The target is elongation factor 1-beta from Sulfurisphaera tokodaii.

Target sequence: MTDVLVVVKVFPESDEVNLDNLYEEIGKKLPAGYKLVRKETEPIAYGLKALIAYVQMPENVEGGTDTLEEIINSIQGVSHAEVVGITRLGF

Starting nanobody, numbered sequentially along the chain: QLQLVESGGGLVQAGGSLRLSCTASGSSDMMGWFRQGPGKEREFVASIVIKIEYTYYVDSVKGRFTISRDNAKNTLYLQMNSLKSEDTAVYYCAARTNEFDPRWTHWGKGTRVTVSS

Predicted starting complex, target first:
Amino acid sequence: MTDVLVVVKVFPESDEVNLDNLYEEIGKKLPAGYKLVRKETEPIAYGLKALIAYVQMPENVEGGTDTLEEIINSIQGVSHAEVVGITRLGF
Amino acid sequence: QLQLVESGGGLVQAGGSLRLSCTASGSSDMMGWFRQGPGKEREFVASIVIKIEYTYYVDSVKGRFTISRDNAKNTLYLQMNSLKSEDTAVYYCAARTNEFDPRWTHWGKGTRVTVSS
């Protein structure tokens, strides 16, 4: 019985996208059992930053992180989202 | 090589409290506590993702145990409150040095906790 911590790098469509609002929108769309736990930003280019979102979810979800990626990619203002890390939290 | 040394185990009455410590000789990505009770398999208790200080617990200890870390002393703690006889076990400190390897690769020798009724 364990959860995983999934690190998602989220590329905004432009530097006009508010990353704090984007983070809040991700939290609203997560399914039951998923938890948005931390954000960071990372520079991509001059004036443009990616959102780094940390999501706790169950390890044994069918399809792994595909649903999480699809949800985040569907949000207005997101150009692209990709999982960049997965860490088991328990055993 | 990373070495882990536990301390703080002992005899305590049910309902009591005890704080375990684990001093690490080097850095790691995650640290945690495991325990092995009499006649039982070793089980996960709690962990911390050090970079972001994110804590995770097994359900049976939520609300009673708190994992924490003192970065300056490179020391992991387990505060155990409202102790029960089923918490009697040898408690092991563990570390994971590679975030992409799910295995707990470094282990202390353990510290014994006995909860009397």

Every structure and every effect on binding described here is a computer prediction, with nothing measured in the lab.

## Mutant 1: Glu99Ala

What does Glu99Ala, in the binder's third variable loop, do?

Result: Predicted binding is about the same. Glu99 has no consistent partner, and alanine only grazes target Thr87, so the glutamate seems to contribute little here. Binder Arg96 loses its hydrogen bond to the backbone of target Gly90 at no apparent cost. The starting design remains the incumbent, the best so far.

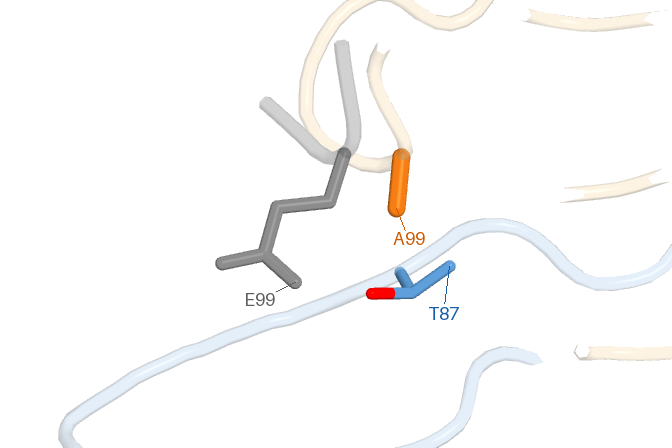
Glu99Ala near target Thr87, with the old side chain in gray, the new one in orange and target residues in blue. The close-ups each come from a single predicted structure, whose polar contacts are dashed; some don't hold up in repeat predictions, and the text doesn't count them.

## Mutant 2: Val49Ile, Tyr54Phe, Trp104Tyr

How does the binder fare with Val49Ile, Tyr54Phe and Trp104Tyr together?

Result: The modelled interaction gets far weaker. Position 49 stays peripheral. Phe54 keeps hydrophobic contacts but lacks the hydroxyl that bonded to target Gln56. Tyr104 gives up tryptophan's hydrogen bond to the target's Gly90 backbone and its packing against Phe91, while binder Arg96 loses its bonds to the backbone of target Arg88 and Gly90. A looser hold on the target's tail may be responsible, though no single replacement can be blamed.

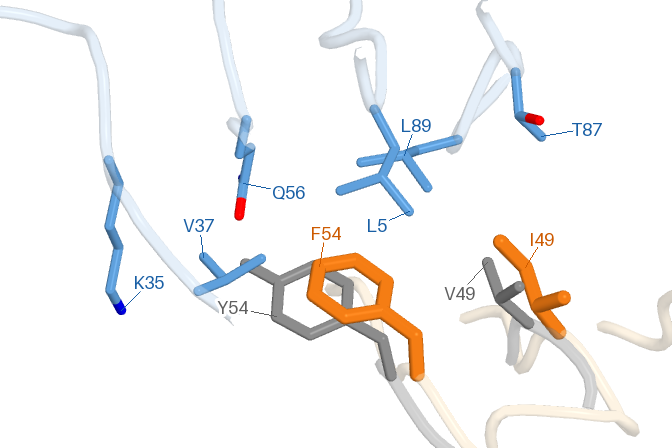
Tyr54Phe and Val49Ile with target Leu5, Val37, Gln56, Thr87 and Leu89.

## Mutant 3: Met30Val

What happens when Met30Val shortens a side chain in the first variable loop?

Result: This mutant is predicted to bind better and becomes the incumbent. Methionine rests against target Leu89, whereas valine only brushes Thr87, and binder Arg96 loses its bond to target Gly90. These contacts do not explain the gain.

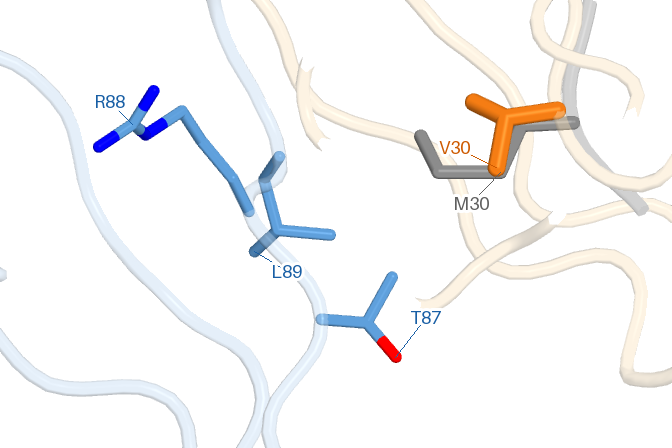
Met30Val beside target Thr87, Arg88 and Leu89.

## Mutant 4: Val30Met, Lys51Arg, Tyr54Phe

What if Val30Met restores the methionine, alongside Lys51Arg and Tyr54Phe?

Result: The predicted effect is positive, and all three replacements carry forward. Lys51, in the second variable loop, has no regular contact, but arginine forms a salt bridge with target Glu40 and a hydrogen bond to target Tyr54, despite the like charge of target Arg38 nearby. Met30 meets target Thr87. Binder Phe54 keeps the packing against target Leu5, Val37, Gln56 and Leu89, minus the hydrogen bond to Gln56. The arginine's new bonds are a plausible source of the gain, but this mutant cannot separate the three changes.

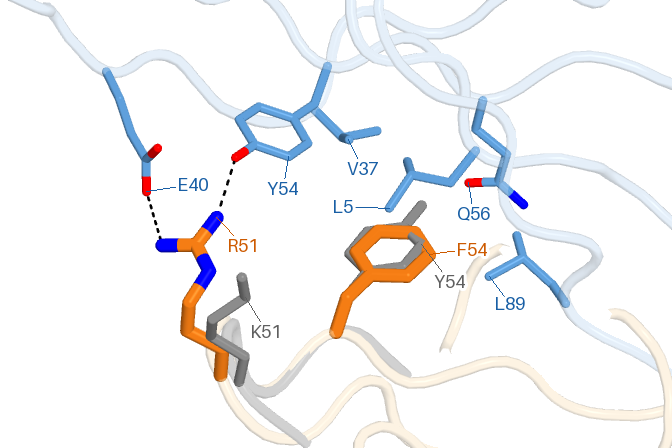
Tyr54Phe and Lys51Arg with the target's Leu5, Val37, Glu40, Tyr54, Gln56 and Leu89.

## Mutant 5: Arg96Lys

Does Arg96Lys, which keeps the positive charge, make a difference?

Result: The modelled interaction gets slightly stronger, and Lys96 joins the incumbent. Either side chain donates a hydrogen bond to the backbone of target Arg88. Elsewhere, binder Met30 and Phe44 gain contact with target Leu89, and binder Arg42 with target Phe91, while binder Phe54, Tyr56 and Trp104 shed some packing. The small gain may reflect this resettling around the target's tail.

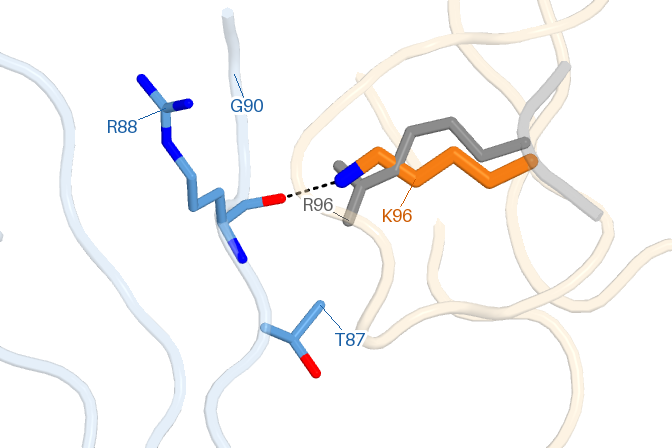
Arg96Lys near target Thr87, Arg88 and Gly90.

## Mutant 6: Met30Ile

How does the branched side chain of Met30Ile compare with methionine?

Result: By the model, this mutant is less likely to bind. Met30 now lies against target Thr87 and Leu89, while isoleucine only skims Thr87 and Arg88. Lost packing may matter, but valine, also branched, improved on methionine in the starting design. The preference here may therefore depend on the surrounding residues.

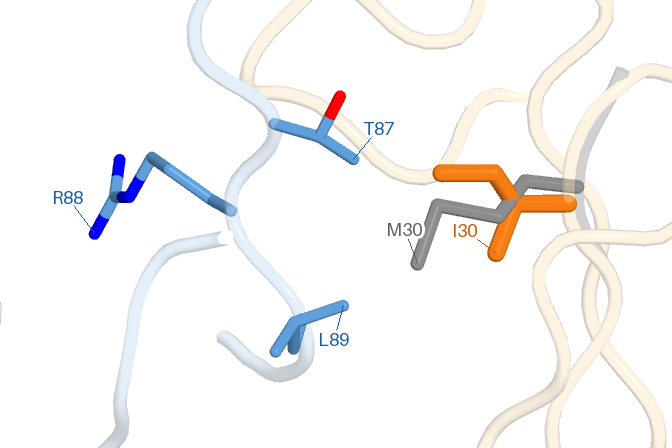
Met30Ile beside target Thr87, Arg88 and Leu89.

## Mutant 7: Asp29Glu, Arg51Lys, Trp104Tyr

What comes of combining the conservative replacements Asp29Glu, Arg51Lys and Trp104Tyr?

Result: The predicted effect is strongly negative. Neither residue at position 29 engages the target consistently. Lys51 loses arginine's salt bridge to target Glu40 and hydrogen bond to target Tyr54. Tyr104 sits against target Phe91 but lacks the bond to the Gly90 backbone. Both mutants with Trp104Tyr fare badly, which casts suspicion on it without isolating it.

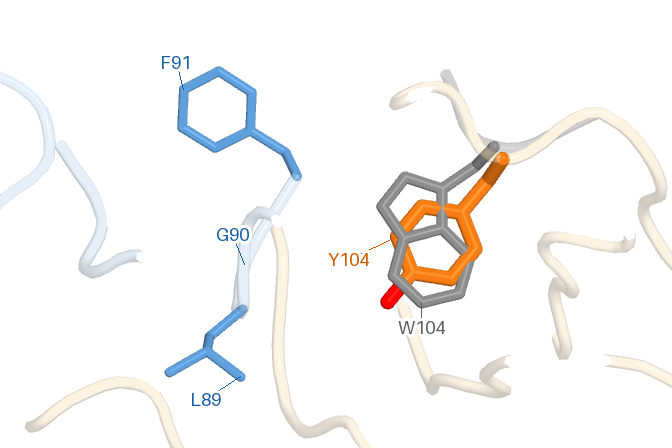
Trp104Tyr with target Leu89, Gly90 and Phe91.

## Mutant 8: Arg51Lys

What does Arg51Lys do on its own?

Result: The mutant is predicted to bind worse. The links to target Glu40 and Tyr54 disappear, leaving only a faint touch on that tyrosine. Arginine's longer reach and broad guanidinium group probably let it engage both strand residues at once, so positive charge alone is not enough. The drop is smaller than in mutant 7, suggesting that the other replacements there added to the damage.

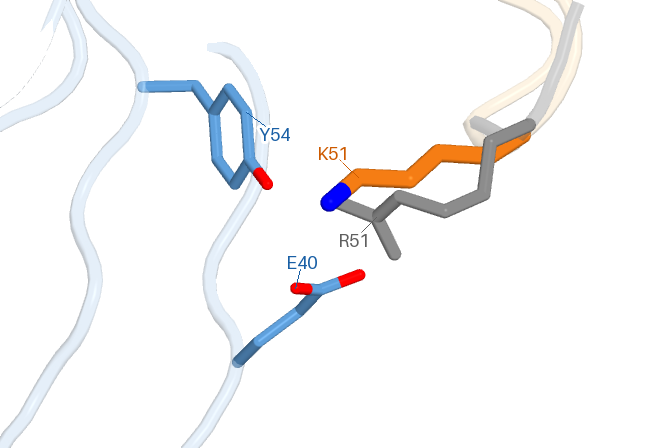
Arg51Lys with target Glu40 and Tyr54.

## Mutant 9: Glu99Tyr

What happens when Glu99Tyr adds an aromatic ring to the third variable loop?

Result: The modelled interaction gets much weaker. In the incumbent, Glu99 both touches and hydrogen-bonds to target Thr87. Tyrosine contacts target Val7 and Thr87 and bonds to Thr87 through its backbone. However, binder Met30 comes off target Thr87, binder Arg42 leaves target Phe91, and binder Arg51 loses its bond to target Tyr54. Accommodating the rigid ring may disturb the wider interface.

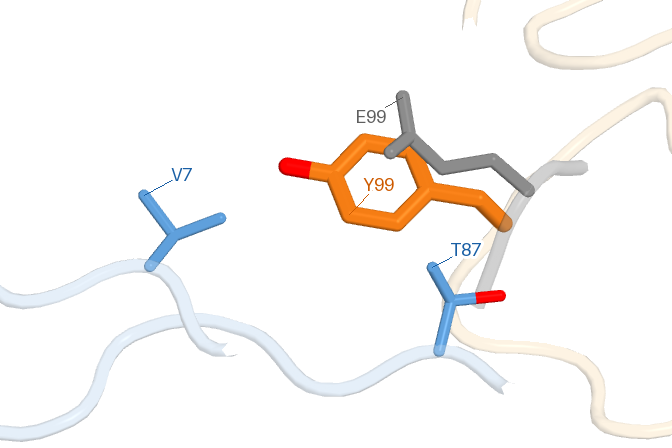
Glu99Tyr near target Val7 and Thr87.

## Mutant 10: Met30Tyr, Lys96Tyr, Phe100Trp

How does the interface respond to Met30Tyr, Lys96Tyr and Phe100Trp?

Result: Binding is far less likely, by the model. The incumbent's residues line one stretch of the target, with Met30 on Thr87 and Leu89, Lys96 bonded to the Arg88 backbone, and Phe100 across Gly85, Ile86 and Thr87. The mutant cannot be placed reliably, so its contacts are unknown. Crowding by the bulkier side chains is one possible cause.

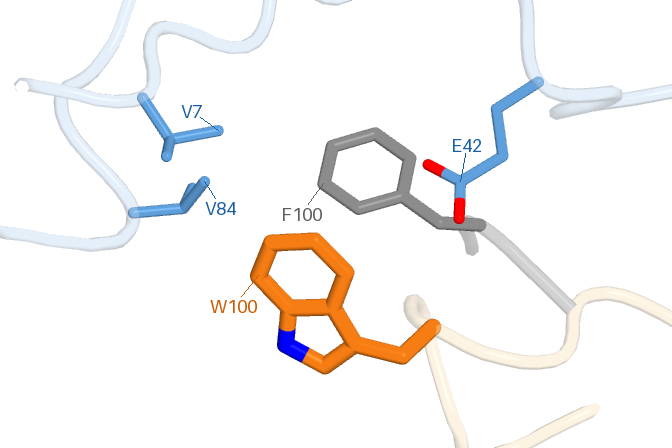
Phe100Trp with target Val7, Glu42 and Val84, the old binder laid onto the new pose.

## Mutant 11: Ser47Glu, Ile52Glu, Trp104Leu

What is the effect of Ser47Glu, Ile52Glu and Trp104Leu?

Result: This mutant is predicted to bind far worse, and its position on the target is uncertain. In the incumbent, Ser47 and Trp104 hydrogen-bond to the backbone of target Leu89 and Gly90, respectively. Ile52 nestles against target Arg38 and Tyr54, and its backbone bonds to Arg38. Leucine's side chain cannot donate a hydrogen bond, and the glutamates may be costly to bury, but their separate effects are unknown.

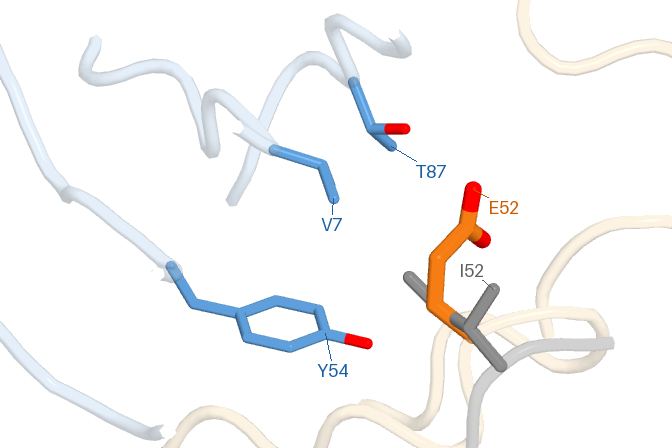
Ile52Glu with target Val7, Tyr54 and Thr87, the old binder superimposed on the new pose.

## Mutant 12: Ile52Gln, Tyr56Asn, Pro102Tyr

Where do Ile52Gln, Tyr56Asn and Pro102Tyr take the design?

Result: The predicted effect is large and negative, with no trustworthy arrangement of the complex. The incumbent's Tyr56 lies against target Asp3 and Leu89 and bonds to the Asp3 backbone, a reach asparagine probably cannot match. Glutamine makes the hydrophobic position 52 polar. Pro102 scarcely meets target Arg88, but it may shape its own loop. Any of these changes could contribute.

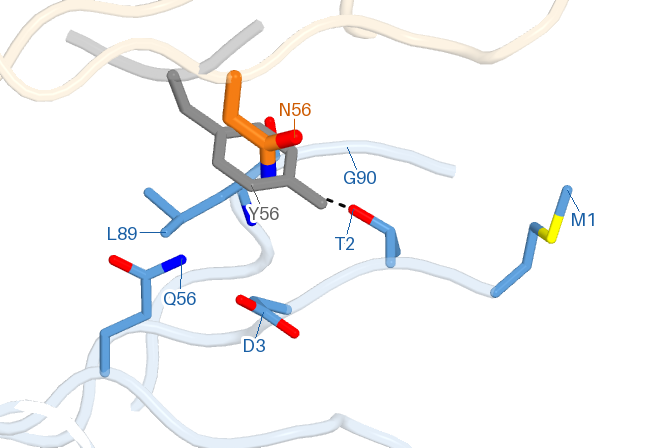
Tyr56Asn with target Met1, Thr2, Asp3, Gln56, Leu89 and Gly90.

## Mutant 13: Phe54Ile

What if Phe54Ile trades the binder's ring for an aliphatic side chain?

Result: The modelled interaction gets weaker. Phenylalanine spans target Leu5, Val37 and Leu89, while isoleucine keeps Leu5 and Val37 but exchanges Leu89 for Arg38. Binder Phe44 also loses target Leu89, and binder Ile52 its packing against target Arg38. The broad ring appears to fill this hydrophobic patch better.

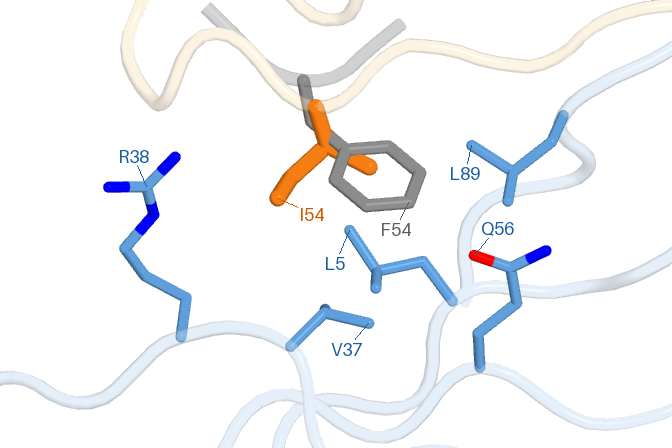
Phe54Ile among target Leu5, Val37, Arg38, Gln56 and Leu89.

## Mutant 14: Phe54Leu

How does Phe54Leu, which branches farther from the backbone, fare?

Result: It too is predicted to bind worse than the incumbent. Leucine reaches target Leu5, Val37 and Leu89 just as phenylalanine does, yet binder Met30 and Phe44 lose target Leu89, and binder Arg42 loses target Phe91. With both aliphatic replacements loosening contacts at the target's tail, the ring may help seat that segment.

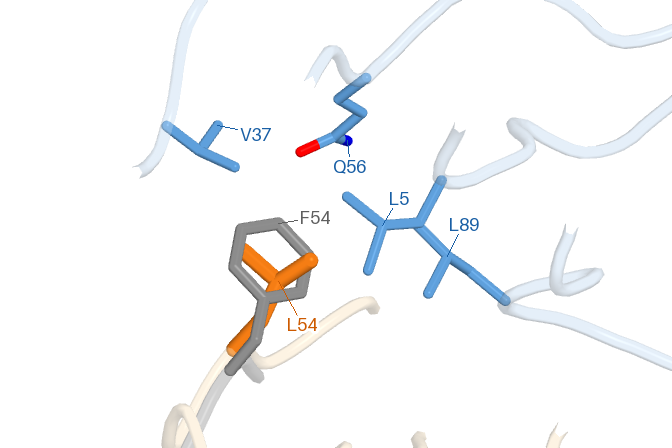
Phe54Leu among target Leu5, Val37, Gln56 and Leu89.

## Mutant 15: Phe100Ile

What does Phe100Ile change in the third variable loop?

Result: The model makes this mutant less likely to bind. Phe100 covers Gly85, Ile86 and Thr87 on a target strand, whereas isoleucine finds no lasting contact, and neighbouring binder Glu99 lets go of target Thr87. Glycine leaves the strand's backbone exposed, a surface that probably suits a flat ring.

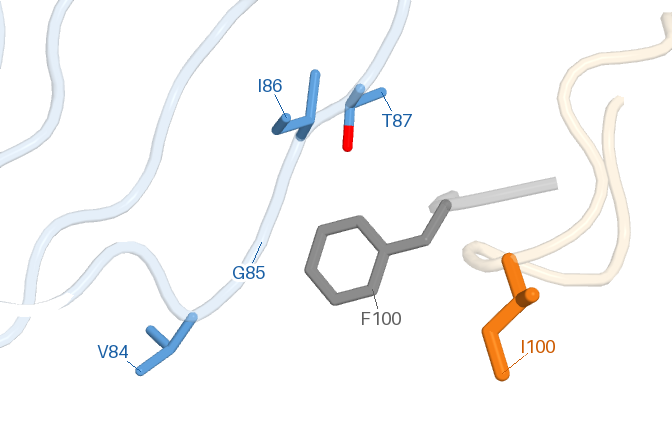
Phe100Ile beside target Val84, Gly85, Ile86 and Thr87.

## Mutant 16: Glu99Met

Does removing a charge with Glu99Met matter?

Result: The modelled interaction is essentially unchanged, and the incumbent stays. Methionine still lies against target Thr87 and bonds to it through its own backbone. Since alanine was also neutral in the starting design, the charge seems dispensable, and tyrosine's penalty more likely comes from its bulk.

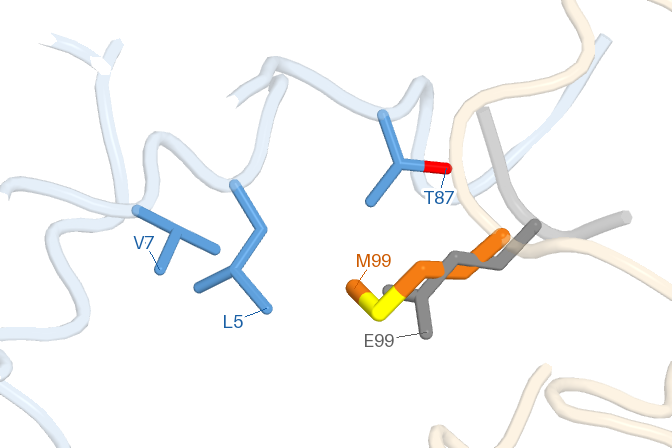
Glu99Met near target Leu5, Val7 and Thr87.

## What this target wants

The best design overall is mutant 5, which carries Lys51Arg, Tyr54Phe and Arg96Lys and is predicted to bind far better than the start.

Its sequence: QLQLVESGGGLVQAGGSLRLSCTASGSSDMMGWFRQGPGKEREFVASIVIRIEFTYYVDSVKGRFTISRDNAKNTLYLQMNSLKSEDTAVYYCAAKTNEFDPRWTHWGKGTRVTVSS

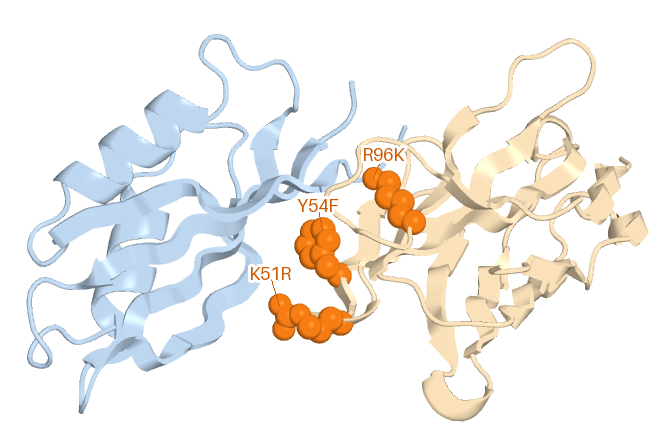
The final complex, with the target in pale blue, the binder in pale orange and side chains that differ from the start as orange spheres.

The predictions favor a binder that holds the target's last strand and tail, from Gly85 to Phe91. Binder Ser47, Lys96 and Trp104 supply hydrogen bonds to the backbone there, with lysine slightly preferred over arginine at 96. Binder Met30, Phe44 and Tyr56 surround target Leu89, while binder Phe34, Arg42 and Trp107 meet target Phe91.

Single replacements give the clearest preferences. The model favors arginine at binder position 51 to reach target Glu40 and Tyr54, phenylalanine at 54 to cover target Leu5, Val37 and Leu89, and phenylalanine at 100 to lie over target Gly85. Position 99 accepts glutamate or methionine, and the choice at 30 appears to depend on context.

The predictions argue against lysine at 51, isoleucine or leucine at 54, isoleucine at 30 or 100, and tyrosine at 99. They also favor keeping binder Ser47, Ile52, Tyr56 and Trp104 and avoiding extra bulk at 30, 96 and 100, although that evidence comes only from combined replacements.